The target is a bacterial acyl carrier protein.

Target sequence: MTRDEIIAGVNEILIEGFEVEPGVLKPEADLREDLELDSLDAVDLVVALEKKFKFRIQEPDARAMKKLGDIYDYIEKRPGGRKEEKSE

Starting antibody Fv, numbered sequentially along each chain: VH: QVQLQQSGTELKKPGASVKISCKATGYTFTVHAIEWIKQRPGHGLEWIGEIYPGFGRTNYNENFKGKATFTANTSSNTVYMQLSSLTSEDSAVYYCARESVFIPFAYWGQGTLVTVSA VL: DIVMTQSQKFMSTSVGDRVSVTCKASQNVYRFLAWYQEKPGQSPKTLIYSVSRRHSGVPDRFTGSASGTDFTLTITNVQSEDLAEYFCQQDESFTYTFGGGTKLEIK

Here is the predicted structure of the unmutated complex.
Amino acid sequence: MTRDEIIAGVNEILIEGFEVEPGVLKPEADLREDLELDSLDAVDLVVALEKKFKFRIQEPDARAMKKLGDIYDYIEKRPGGRKEEKSE
Amino acid sequence: QVQLQQSGTELKKPGASVKISCKATGYTFTVHAIEWIKQRPGHGLEWIGEIYPGFGRTNYNENFKGKATFTANTSSNTVYMQLSSLTSEDSAVYYCARESVFIPFAYWGQGTLVTVSA
Amino acid sequence: DIVMTQSQKFMSTSVGDRVSVTCKASQNVYRFLAWYQEKPGQSPKTLIYSVSRRHSGVPDRFTGSASGTDFTLTITNVQSEDLAEYFCQQDESFTYTFGGGTKLEIK
């Protein structure tokens, strides 16, 4: 899965599921301040990401994601995402 | 509007294979999964698996690994399911469905009847 | 796999009645529960998602509820067009599973 595919999938969740305007979807966008996602949205967003990308997100990791780019990076580093080979 | 158009009825002999198509219109083909569902009379609905056409990822129900194979053609907005080594237990109606955020099977195709008989 | 059990395979009712279709999950599925309607000769369609949310175009007489792992689809003021088979389905796990179905007959 390429980074562009991850971006497209994540952005579709935000547009369709959370009514975020496409124009604000930039890696530097703050999830709370720029995308205007509240704490209920955060819970729903984690669920939507888990279902689309078929993995579980641990609570500490969810709390660490502050910007849209953090989501892209997190998914890209997952097993079955974009391959990042350090020792393998 | 989202529409899923499936290929027509298939009559097959045991041991053959069959390939069912599902053509998707009305949305961005690459950003939603297409789910496949089997329905036999008296057996209800069984989820076979899914394909994300954009990244080509497939997930199969364990019961269908080795039986079903999903592919996609992004130039024609079409997904395919191939069923191998057909037996009478594969005689069923097969549906494709598109997922939506929070709705696992939001839009359904019309179904494809597969009949396997000697 | 998470087993979804619909213990009533057949139910019979009359126009104007209230009927409840039940579904039990073998483990907690939280809000990841949907209901589908399959009318004779038609494809299934989504009625309810996330336990209690109606899909677009679904009449208010269809409601969903939960108590722990017990889920209920309630149909009030039953209409003749409600003749169908009703399925619950969970998507808490990555292997989606359906209940066995409940056929509703209208007299």
């Amino acid at each position: 899965m390429t980074r562009d595919e991850i971006i497209a999938g994540v952005n579709e969740i935000l547009i369709e599921g959370f009514e975020v305007e496409p124009g604000v979807l930039k890696p530097e966008a703050d999830l709370r301040e720029d995308l205007e996602l509240d704490s209920l949205d955060a819970v729903d967003l984690v669920v939507a990401l888990e279902k689309k990308f078929k993995f579980r997100i641990q609570e500490p990791d969810a709390r660490a994601m502050k910007k849209l780019g953090d989501i892209y990076d997190y998914i890209e580093k997952r097993p079955g995402g974009r391959k990042e080979e350090k020792s393998e | 509007q989202v529409q899923l158009q499936q290929s027509g009825t298939e009559l097959k002999k045991p041991g053959a294979s069959v390939k069912i198509s599902c053509k998707a219109t009305g949305y961005t083909f690459t950003v939603h999964a297409i789910e496949w569902i089997k329905q036999r009379p008296g057996h209800g609905l069984e989820w076979i698996g899914e394909i994300y056409p954009g990244f080509g990822r497939t997930n199969y129900n364990e019961n269908f690994k080795g039986k079903a194979t999903f592919t996609a053609n992004t130039s024609s907005n079409t997904v395919y399911m191939q069923l191998s080594s057909l037996t009478s237990e594969d005689s069923a109606v097969y549906y494709c469905a598109r997922e939506s955020v929070f709705i696992p099977f939001a839009y359904w195709g019309q179904g494809t009847l597969v009949t396997v008989s000697a | 796999d998470i087993v979804m059990t619909q213990s009533q395979k057949f139910m019979s009712t009359s126009v104007g009645d209230r009927v409840s279709v039940t579904c039990k999950a073998s483990q907690n599925v939280y809000r990841f529960l949907a209901w589908y309607q399959e009318k004779p000769g038609q494809s299934p369609k989504t009625l309810i998602y996330s336990v209690s949310r109606r899909h677009s175009g679904v009449p208010d007489r269809f409601t969903g509820s939960a108590s722990g792992t017990d889920f209920t689809l309630t149909i009030t003021n039953v209409q003749s067009e409600d003749l169908a088979e009703y399925f619950c389905q969970q998507d808490e796990s990555f292997t989606y599973t359906f209940g066995g179905g409940t056929k509703l007959e209208i007299k």

All structures and effects on binding described here come from computed models of the complex, not from measurements.

## Mutant 1

In this model, H:H32Y, H:F55S and H:V101I together appear to leave the binder worse at binding the target (H: and L: mark the heavy and light chains, and target residues have no prefix). In the starting design, H:His32 hydrogen-bonds to Glu12, H:Phe55 rests against Met1, Glu5 and Phe53, and H:Val101 lies on Ile13, Glu16 and Gly17. Serine probably gives up the ring's packing, but the mutant has no reliable pose to confirm this. The starting design remains the baseline, the best design so far.

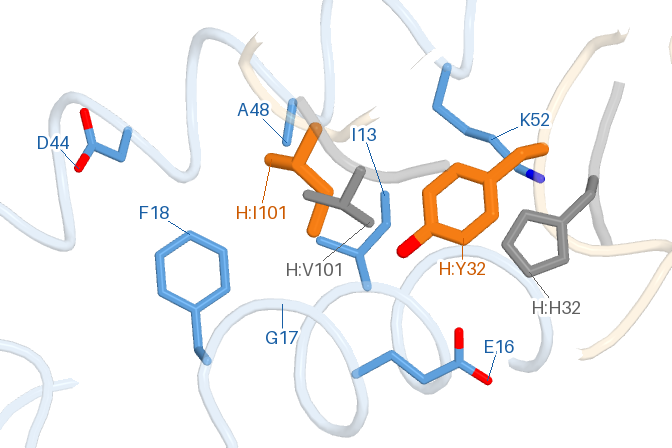
H:V101I and H:H32Y near Ile13, Glu16, Gly17 and Lys52, with old side chains gray, new ones orange and target residues blue. Dashes in these pictures mark polar contacts in a single prediction; the discussion ignores those that don't recur across predictions.

## Mutant 2

The combination of H:F55L, H:F102L and L:F94I is a predicted regression from the baseline. Each mutation removes an aromatic ring from the interface: H:Phe55 beside Met1, H:Phe102 against Phe18 and Asp44, and L:Phe94 across Lys54, Phe55 and Arg56. Smaller aliphatic groups may cover these surfaces less well, although their placement is uncertain.

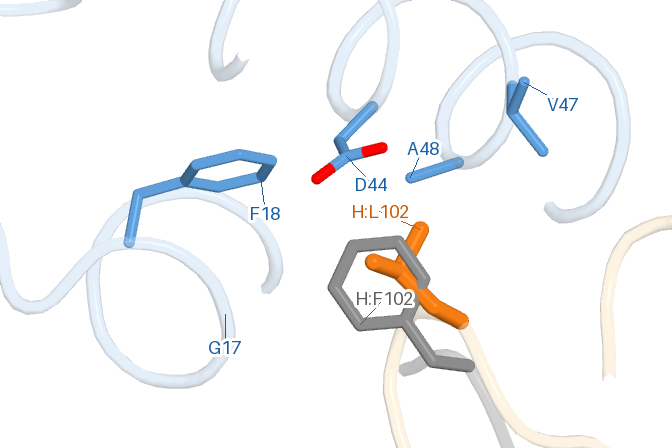
H:F102L among Gly17, Phe18, Asp44, Val47 and Ala48.

## Mutant 3

The binder is changed by H:E50D, H:V101I and H:F102I, and what follows in the model is impaired binding. H:Glu50 forms a salt bridge with Lys54 that the shorter aspartate may struggle to keep, and H:Ile102 has no ring to offer Phe18. Without a dependable structure, the loss cannot be traced to a particular contact.

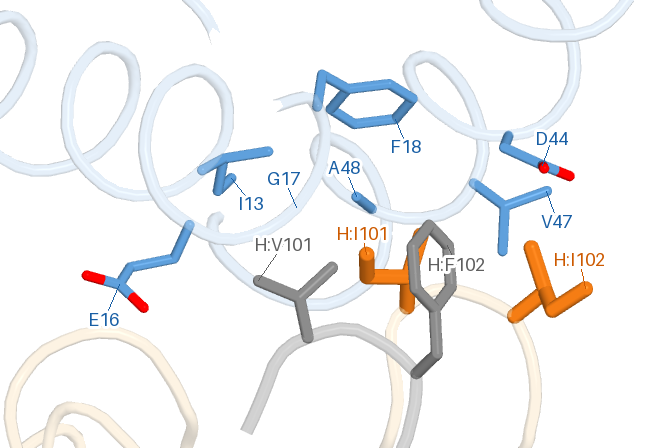
H:V101I and H:F102I beside Ile13, Glu16, Phe18 and Asp44.

## Mutant 4

Were the binder to take on H:F55W, L:R31I and L:Y96W, the expected result would be a loss of binding. Isoleucine cannot replace the salt bridge from L:Arg31 to Asp44, and tryptophan may disturb the hydrogen bond from L:Tyr96 to Lys54. Both tryptophans also need more room, but the model does not settle how the mutant sits.

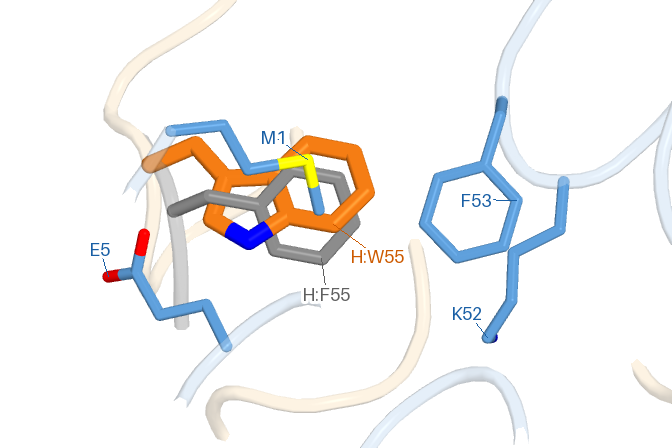
H:F55W with Met1, Glu5, Lys52 and Phe53.

## Mutant 5

Relative to the baseline, H:E50M, H:F55L and L:D91G lower predicted affinity for the target. Besides the ring at H:55, the mutant gives up the acids that pair with target lysines, H:Glu50 with Lys54 and L:Asp91 with Lys51. Poorer charge matching is a plausible cause, though no trustworthy pose emerges.

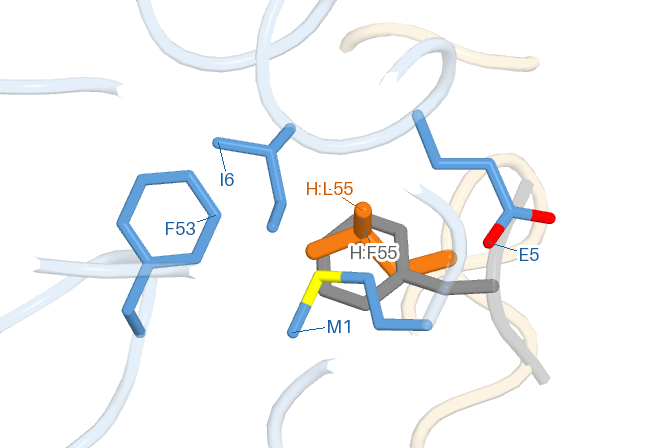
H:F55L laid onto the earlier design's pose, near Met1, Glu5, Ile6 and Phe53.

## Mutant 6

In this model, H:S100E, L:R31Y and L:D91H appear to weaken binding. The light-chain mutations replace the charged partners of Asp44 and Lys51, while glutamate brings a negative charge to a position that grazes Glu16. Lost attraction and added repulsion could both contribute, but the new contacts cannot be assigned with confidence.

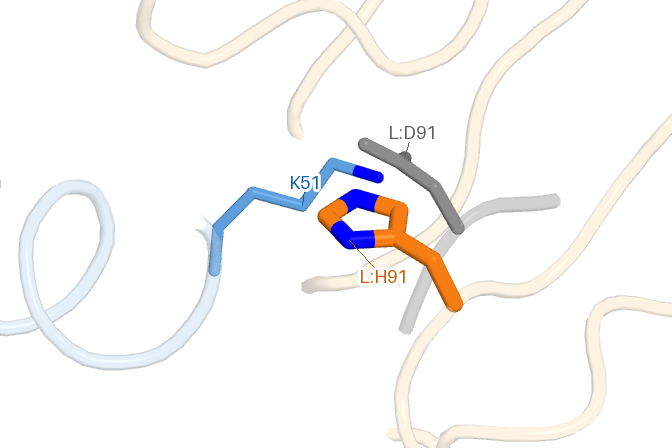
L:D91H beside Lys51.

## Mutant 7

The pair H:V101T and L:E92I is a predicted improvement on the baseline. Where H:Val101 only packs against Ile13, Glu16 and Gly17, threonine hydrogen-bonds to Glu16 through both side chain and backbone and still lies against Gly17. It keeps valine's branched shape while adding a hydroxyl suited to an acidic neighbor.

At L:92, a salt bridge with Arg56 gives way to a backbone hydrogen bond to the same residue, suggesting that this charge pair is dispensable. The two effects cannot be separated, and both mutations enter the baseline.

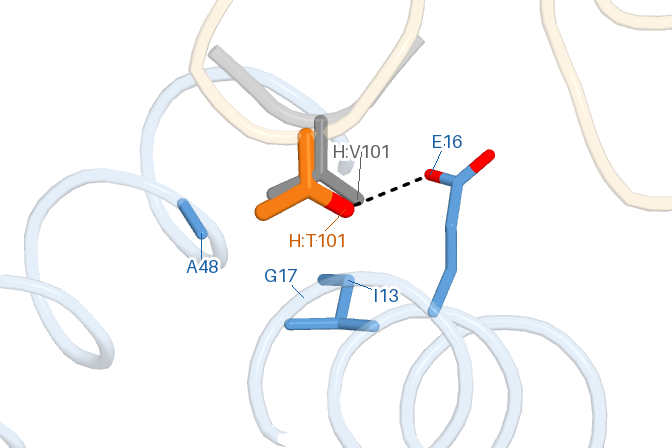
H:V101T with Ile13, Glu16, Gly17 and Ala48.

## Mutant 8

The binder is changed by L:R31K, L:V51A and L:S93G, and the computed consequence is enhanced binding. Lysine preserves the salt bridge with Asp44, neither residue at L:51 has a lasting contact, and L:Gly93 only brushes Lys51 and Arg56, much as serine brushes Arg56. Elsewhere, H:Arg57 gains packing against Lys54, while the hydrogen bonds from L:Ile92 to Arg56 and from L:Tyr96 to Lys54 disappear. These shifts do not clearly explain the gain. All three mutations are carried forward.

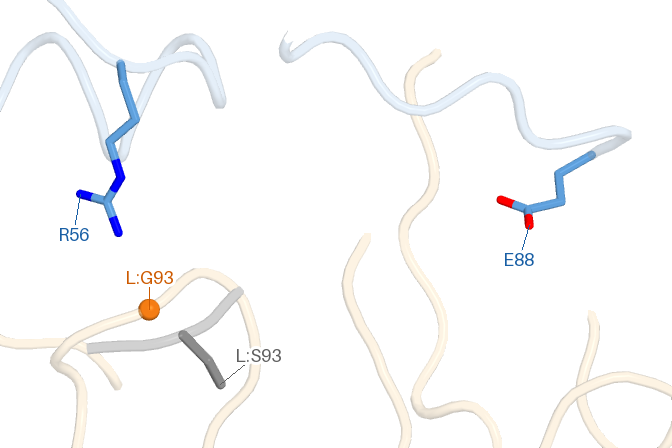
L:S93G with Arg56 and Glu88.

## Mutant 9

Were the binder to adopt H:G54Y and L:D91A, the predicted result would be a large loss of binding. H:Gly54 scarcely reaches Glu5, whereas tyrosine lies against Glu5 and Ala8. L:Asp91, which in this baseline holds Lys51 only by a backbone hydrogen bond, passes that bond on to alanine. L:Tyr96 also engages Lys51, and L:Phe94 reaches Glu50. The added contacts do not account for the loss, and the pair is set aside.

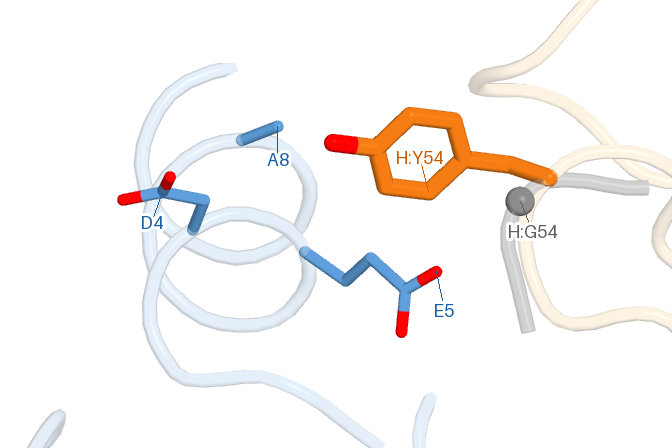
H:G54Y beside Asp4, Glu5 and Ala8.

## Mutant 10

Against the baseline, H:G54N, H:R57K and L:F94P sharply lower modelled affinity. H:Arg57 hydrogen-bonds to the backbone of Lys52 and leans on Lys54, a geometry that lysine may not reproduce. Proline removes the ring covering Lys54 to Arg56 and constrains the loop's backbone. Either could matter, but the mutant cannot be placed reliably on the target.

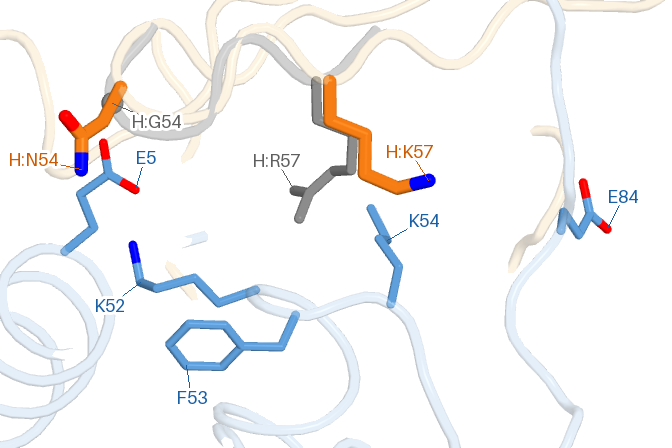
H:R57K and H:G54N laid onto the earlier design's pose, near Glu5, Lys52, Phe53 and Lys54.

## Mutant 11

In this model, H:V31F and H:T101V appear to leave the binder far worse at binding the target. H:Phe31 keeps valine's contacts with Glu12 and Lys52 but loses Ala8. Returning to valine at H:101 exchanges the hydrogen bonds to Glu16 for packing on Ile13 and Glu16. New hydrogen bonds from H:His32 to Glu16 and from L:Ile92 to Arg56 seem not to compensate. The result fits a preference for threonine without isolating it.

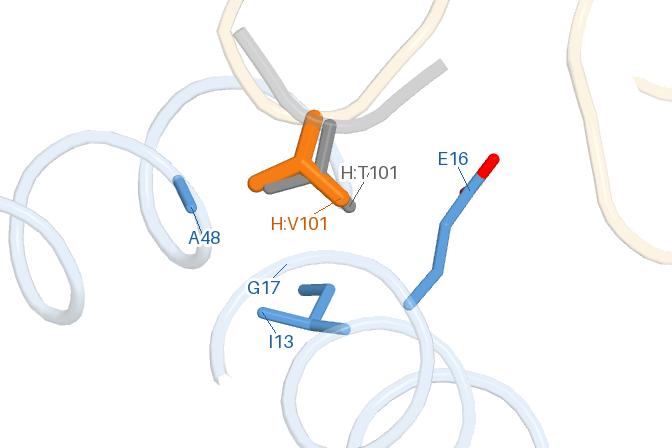
H:T101V with Ile13, Glu16, Gly17 and Ala48.

## Mutant 12

The set H:G54Y, H:R57S and L:D91A is a large predicted regression from the baseline. Here tyrosine merely grazes Glu5, as glycine does, and L:Ala91 retains the backbone bond to Lys51. The short H:Ser57 loses arginine's hold on Lys52 and Lys54, although H:Tyr52 now meets Lys54. Since mutant 9 also fares badly with arginine present, serine cannot take all the blame.

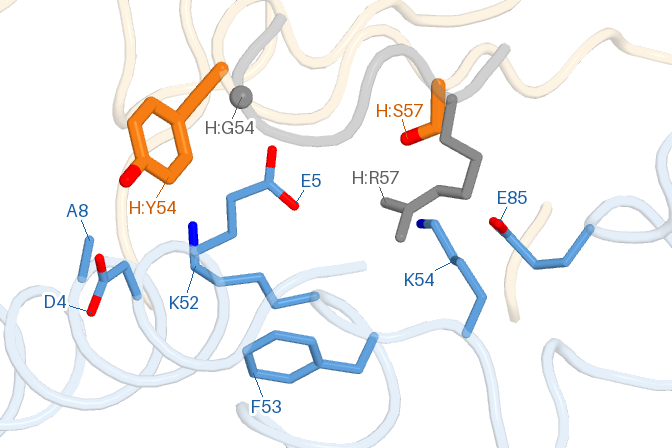
H:R57S and H:G54Y with Glu5, Ala8, Lys52 and Lys54.

## Mutant 13

The binder is changed by H:G54Y, H:R57S and L:V29I, and severe impairment of binding is predicted. Tyrosine gains packing on Glu5, serine again forfeits the contacts with Lys52 and Lys54, and L:29 stays off the interface. L:Asp91 is intact, so this loss does not depend on removing its charge and more plausibly arises in the heavy-chain loop.

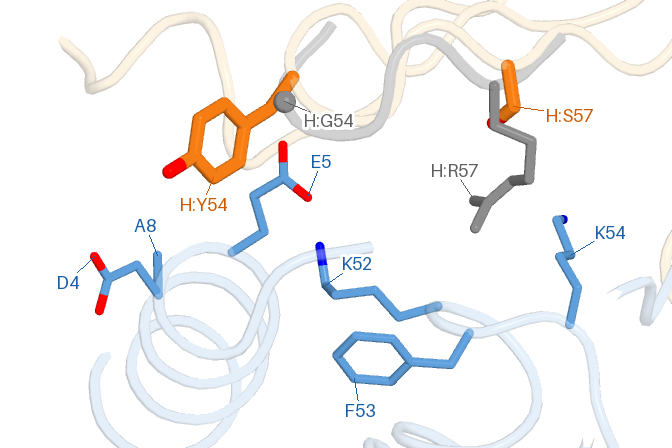
H:R57S and H:G54Y near Asp4, Glu5, Ala8 and Lys52 to Lys54.

## Mutant 14

Were the binder to take on H:V31I and L:G93S, weaker binding would be expected. Like phenylalanine, isoleucine at H:31 retains Glu12 and Lys52 but loses Ala8, which hints that valine's size fits this helix better. L:Ser93 touches Arg56 lightly and no longer brushes Lys51. L:Ile92 regains its backbone bond to Arg56 and L:Phe94 reaches Glu50, apparently without making up the difference.

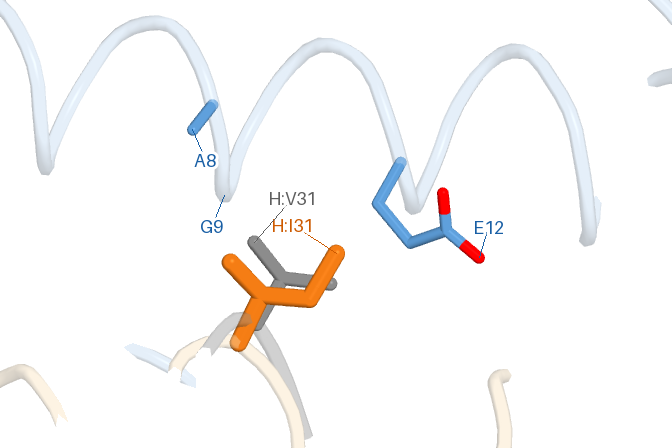
H:V31I beside Ala8, Gly9 and Glu12.

## Mutant 15

Compared with the baseline, H:G54Y, L:V29I and L:D91A greatly lower computed affinity. The contacts resemble those of mutant 9: H:Tyr54 covers Glu5 and Ala8, L:Ala91 keeps its backbone bond to Lys51, and L:Tyr96 engages that lysine. Adding L:V29I, which makes no stable target contact, does not rescue the pair, and the contacts again leave the loss unexplained.

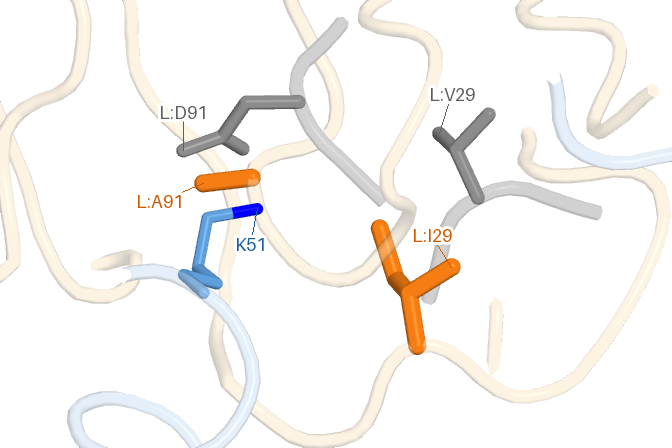
L:D91A and L:V29I, shown with Lys51.

## Mutant 16

In this model, H:S100N and L:I92F appear to make binding much worse. Both residues make closer contact than their predecessors, asparagine packing against Glu16 and phenylalanine against Arg56, with a backbone hydrogen bond as well. L:Tyr96 recovers its bond to Lys54. However, H:Val31 loses Ala8, H:Arg57 loses Lys54, and L:Asp91 loses its bond to Lys51. The larger side chains may gain locally by shifting the rest of the interface.

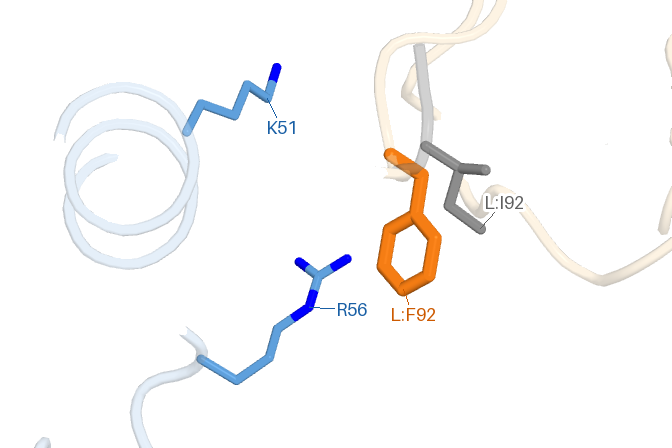
L:I92F with Lys51 and Arg56.

## Mutant 17

The combination of H:E50D, H:R98Q and H:T101I is a steep predicted regression from the baseline. Glutamine cannot form the salt bridge that H:Arg98 makes with Glu16, and isoleucine lacks the hydroxyl that H:Thr101 offers the same acid. Aspartate also shortens the reach toward Lys54. Depriving Glu16 of partners is a reasonable explanation, though the pose is too uncertain to test it.

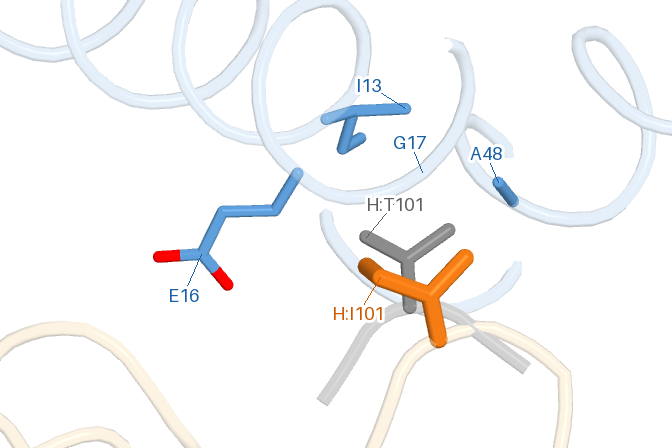
H:T101I among Ile13, Glu16, Gly17 and Ala48.

## Mutant 18

The binder is changed by H:Y27N, H:G54Y and L:D91A, and what follows in the model is enhanced binding. H:Tyr54 lies against Glu5 and Ala8, while L:Ala91 loses the backbone bond and only skims Lys51. H:Val31 gains Gly9, H:His32 bonds to Glu16, and H:Phe55 moves from Phe53 to Lys52. Packing of H:Tyr52 on Lys52 and of H:Arg57 on Lys54 is lost.

This mutant differs from mutant 9 only by H:Y27N, so that mutation reverses the outcome in this background. Neither residue at H:27 has a steady target contact, and the effect may be indirect, perhaps through the loop carrying H:Val31 and H:His32. All three mutations are kept.

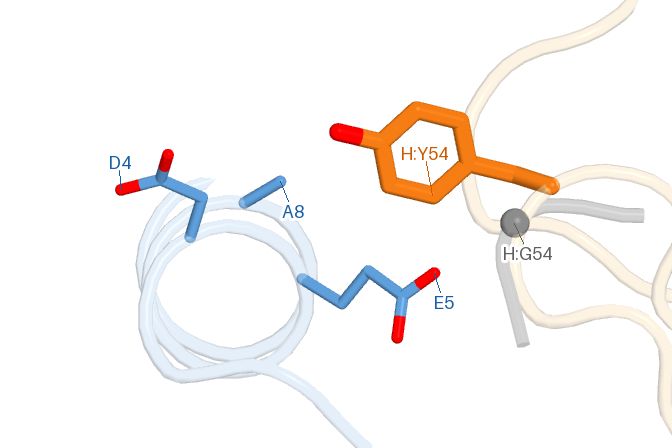
H:G54Y with Asp4, Glu5 and Ala8.

## What the target wants from a binder

Mutant 18 is the best design overall and is predicted to bind far better than the start, with a confidently modelled interface. It carries H:Y27N, H:G54Y, H:V101T, L:R31K, L:V51A, L:D91A, L:E92I and L:S93G.

Final sequence: VH: QVQLQQSGTELKKPGASVKISCKATGNTFTVHAIEWIKQRPGHGLEWIGEIYPYFGRTNYNENFKGKATFTANTSSNTVYMQLSSLTSEDSAVYYCARESTFIPFAYWGQGTLVTVSA VL: DIVMTQSQKFMSTSVGDRVSVTCKASQNVYKFLAWYQEKPGQSPKTLIYSASRRHSGVPDRFTGSASGTDFTLTITNVQSEDLAEYFCQQAIGFTYTFGGGTKLEIK

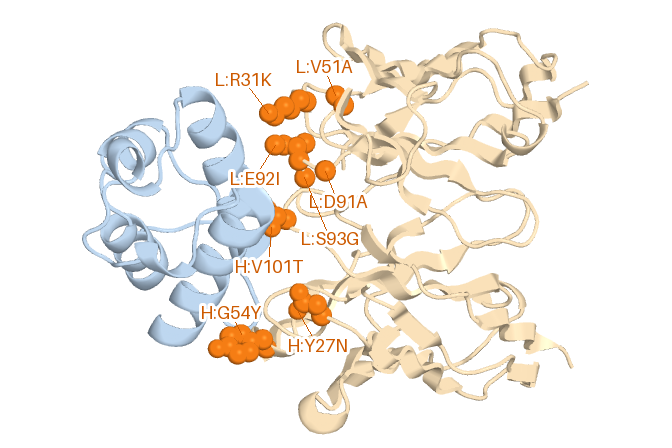
The whole final complex, with the target pale blue, the binder pale orange and side chains that differ from the start as orange spheres.

The predictions favor a binder that answers the target's charges patch by patch. On the acidic side, H:His32 hydrogen-bonds to Glu12 and Glu16, a positive H:Arg98 and a small hydroxyl-bearing H:Thr101 converge on Glu16, and a basic residue at L:31 pairs with Asp44. On the basic side, glutamates at H:50 and H:99 meet Lys54 and Lys52, H:Arg57 reaches the Lys52 backbone, and L:Tyr96 and the backbone of L:Gly93 hold Lys51.

Around these, the models favor aromatic packing from H:Phe55, H:Phe102 and L:Phe94, a compact valine at H:31, and isoleucine at L:92 beside Val47. H:Tyr54 and L:Ala91 are favored only in the company of H:Asn27.

The predictions argue against replacing those phenylalanines, enlarging H:31, shortening H:50 or H:57, and stripping polar partners from Glu16, although each warning rests on mutations made in combination. Extra local contact is not enough either, since several mutants gain it and are still predicted to bind much worse.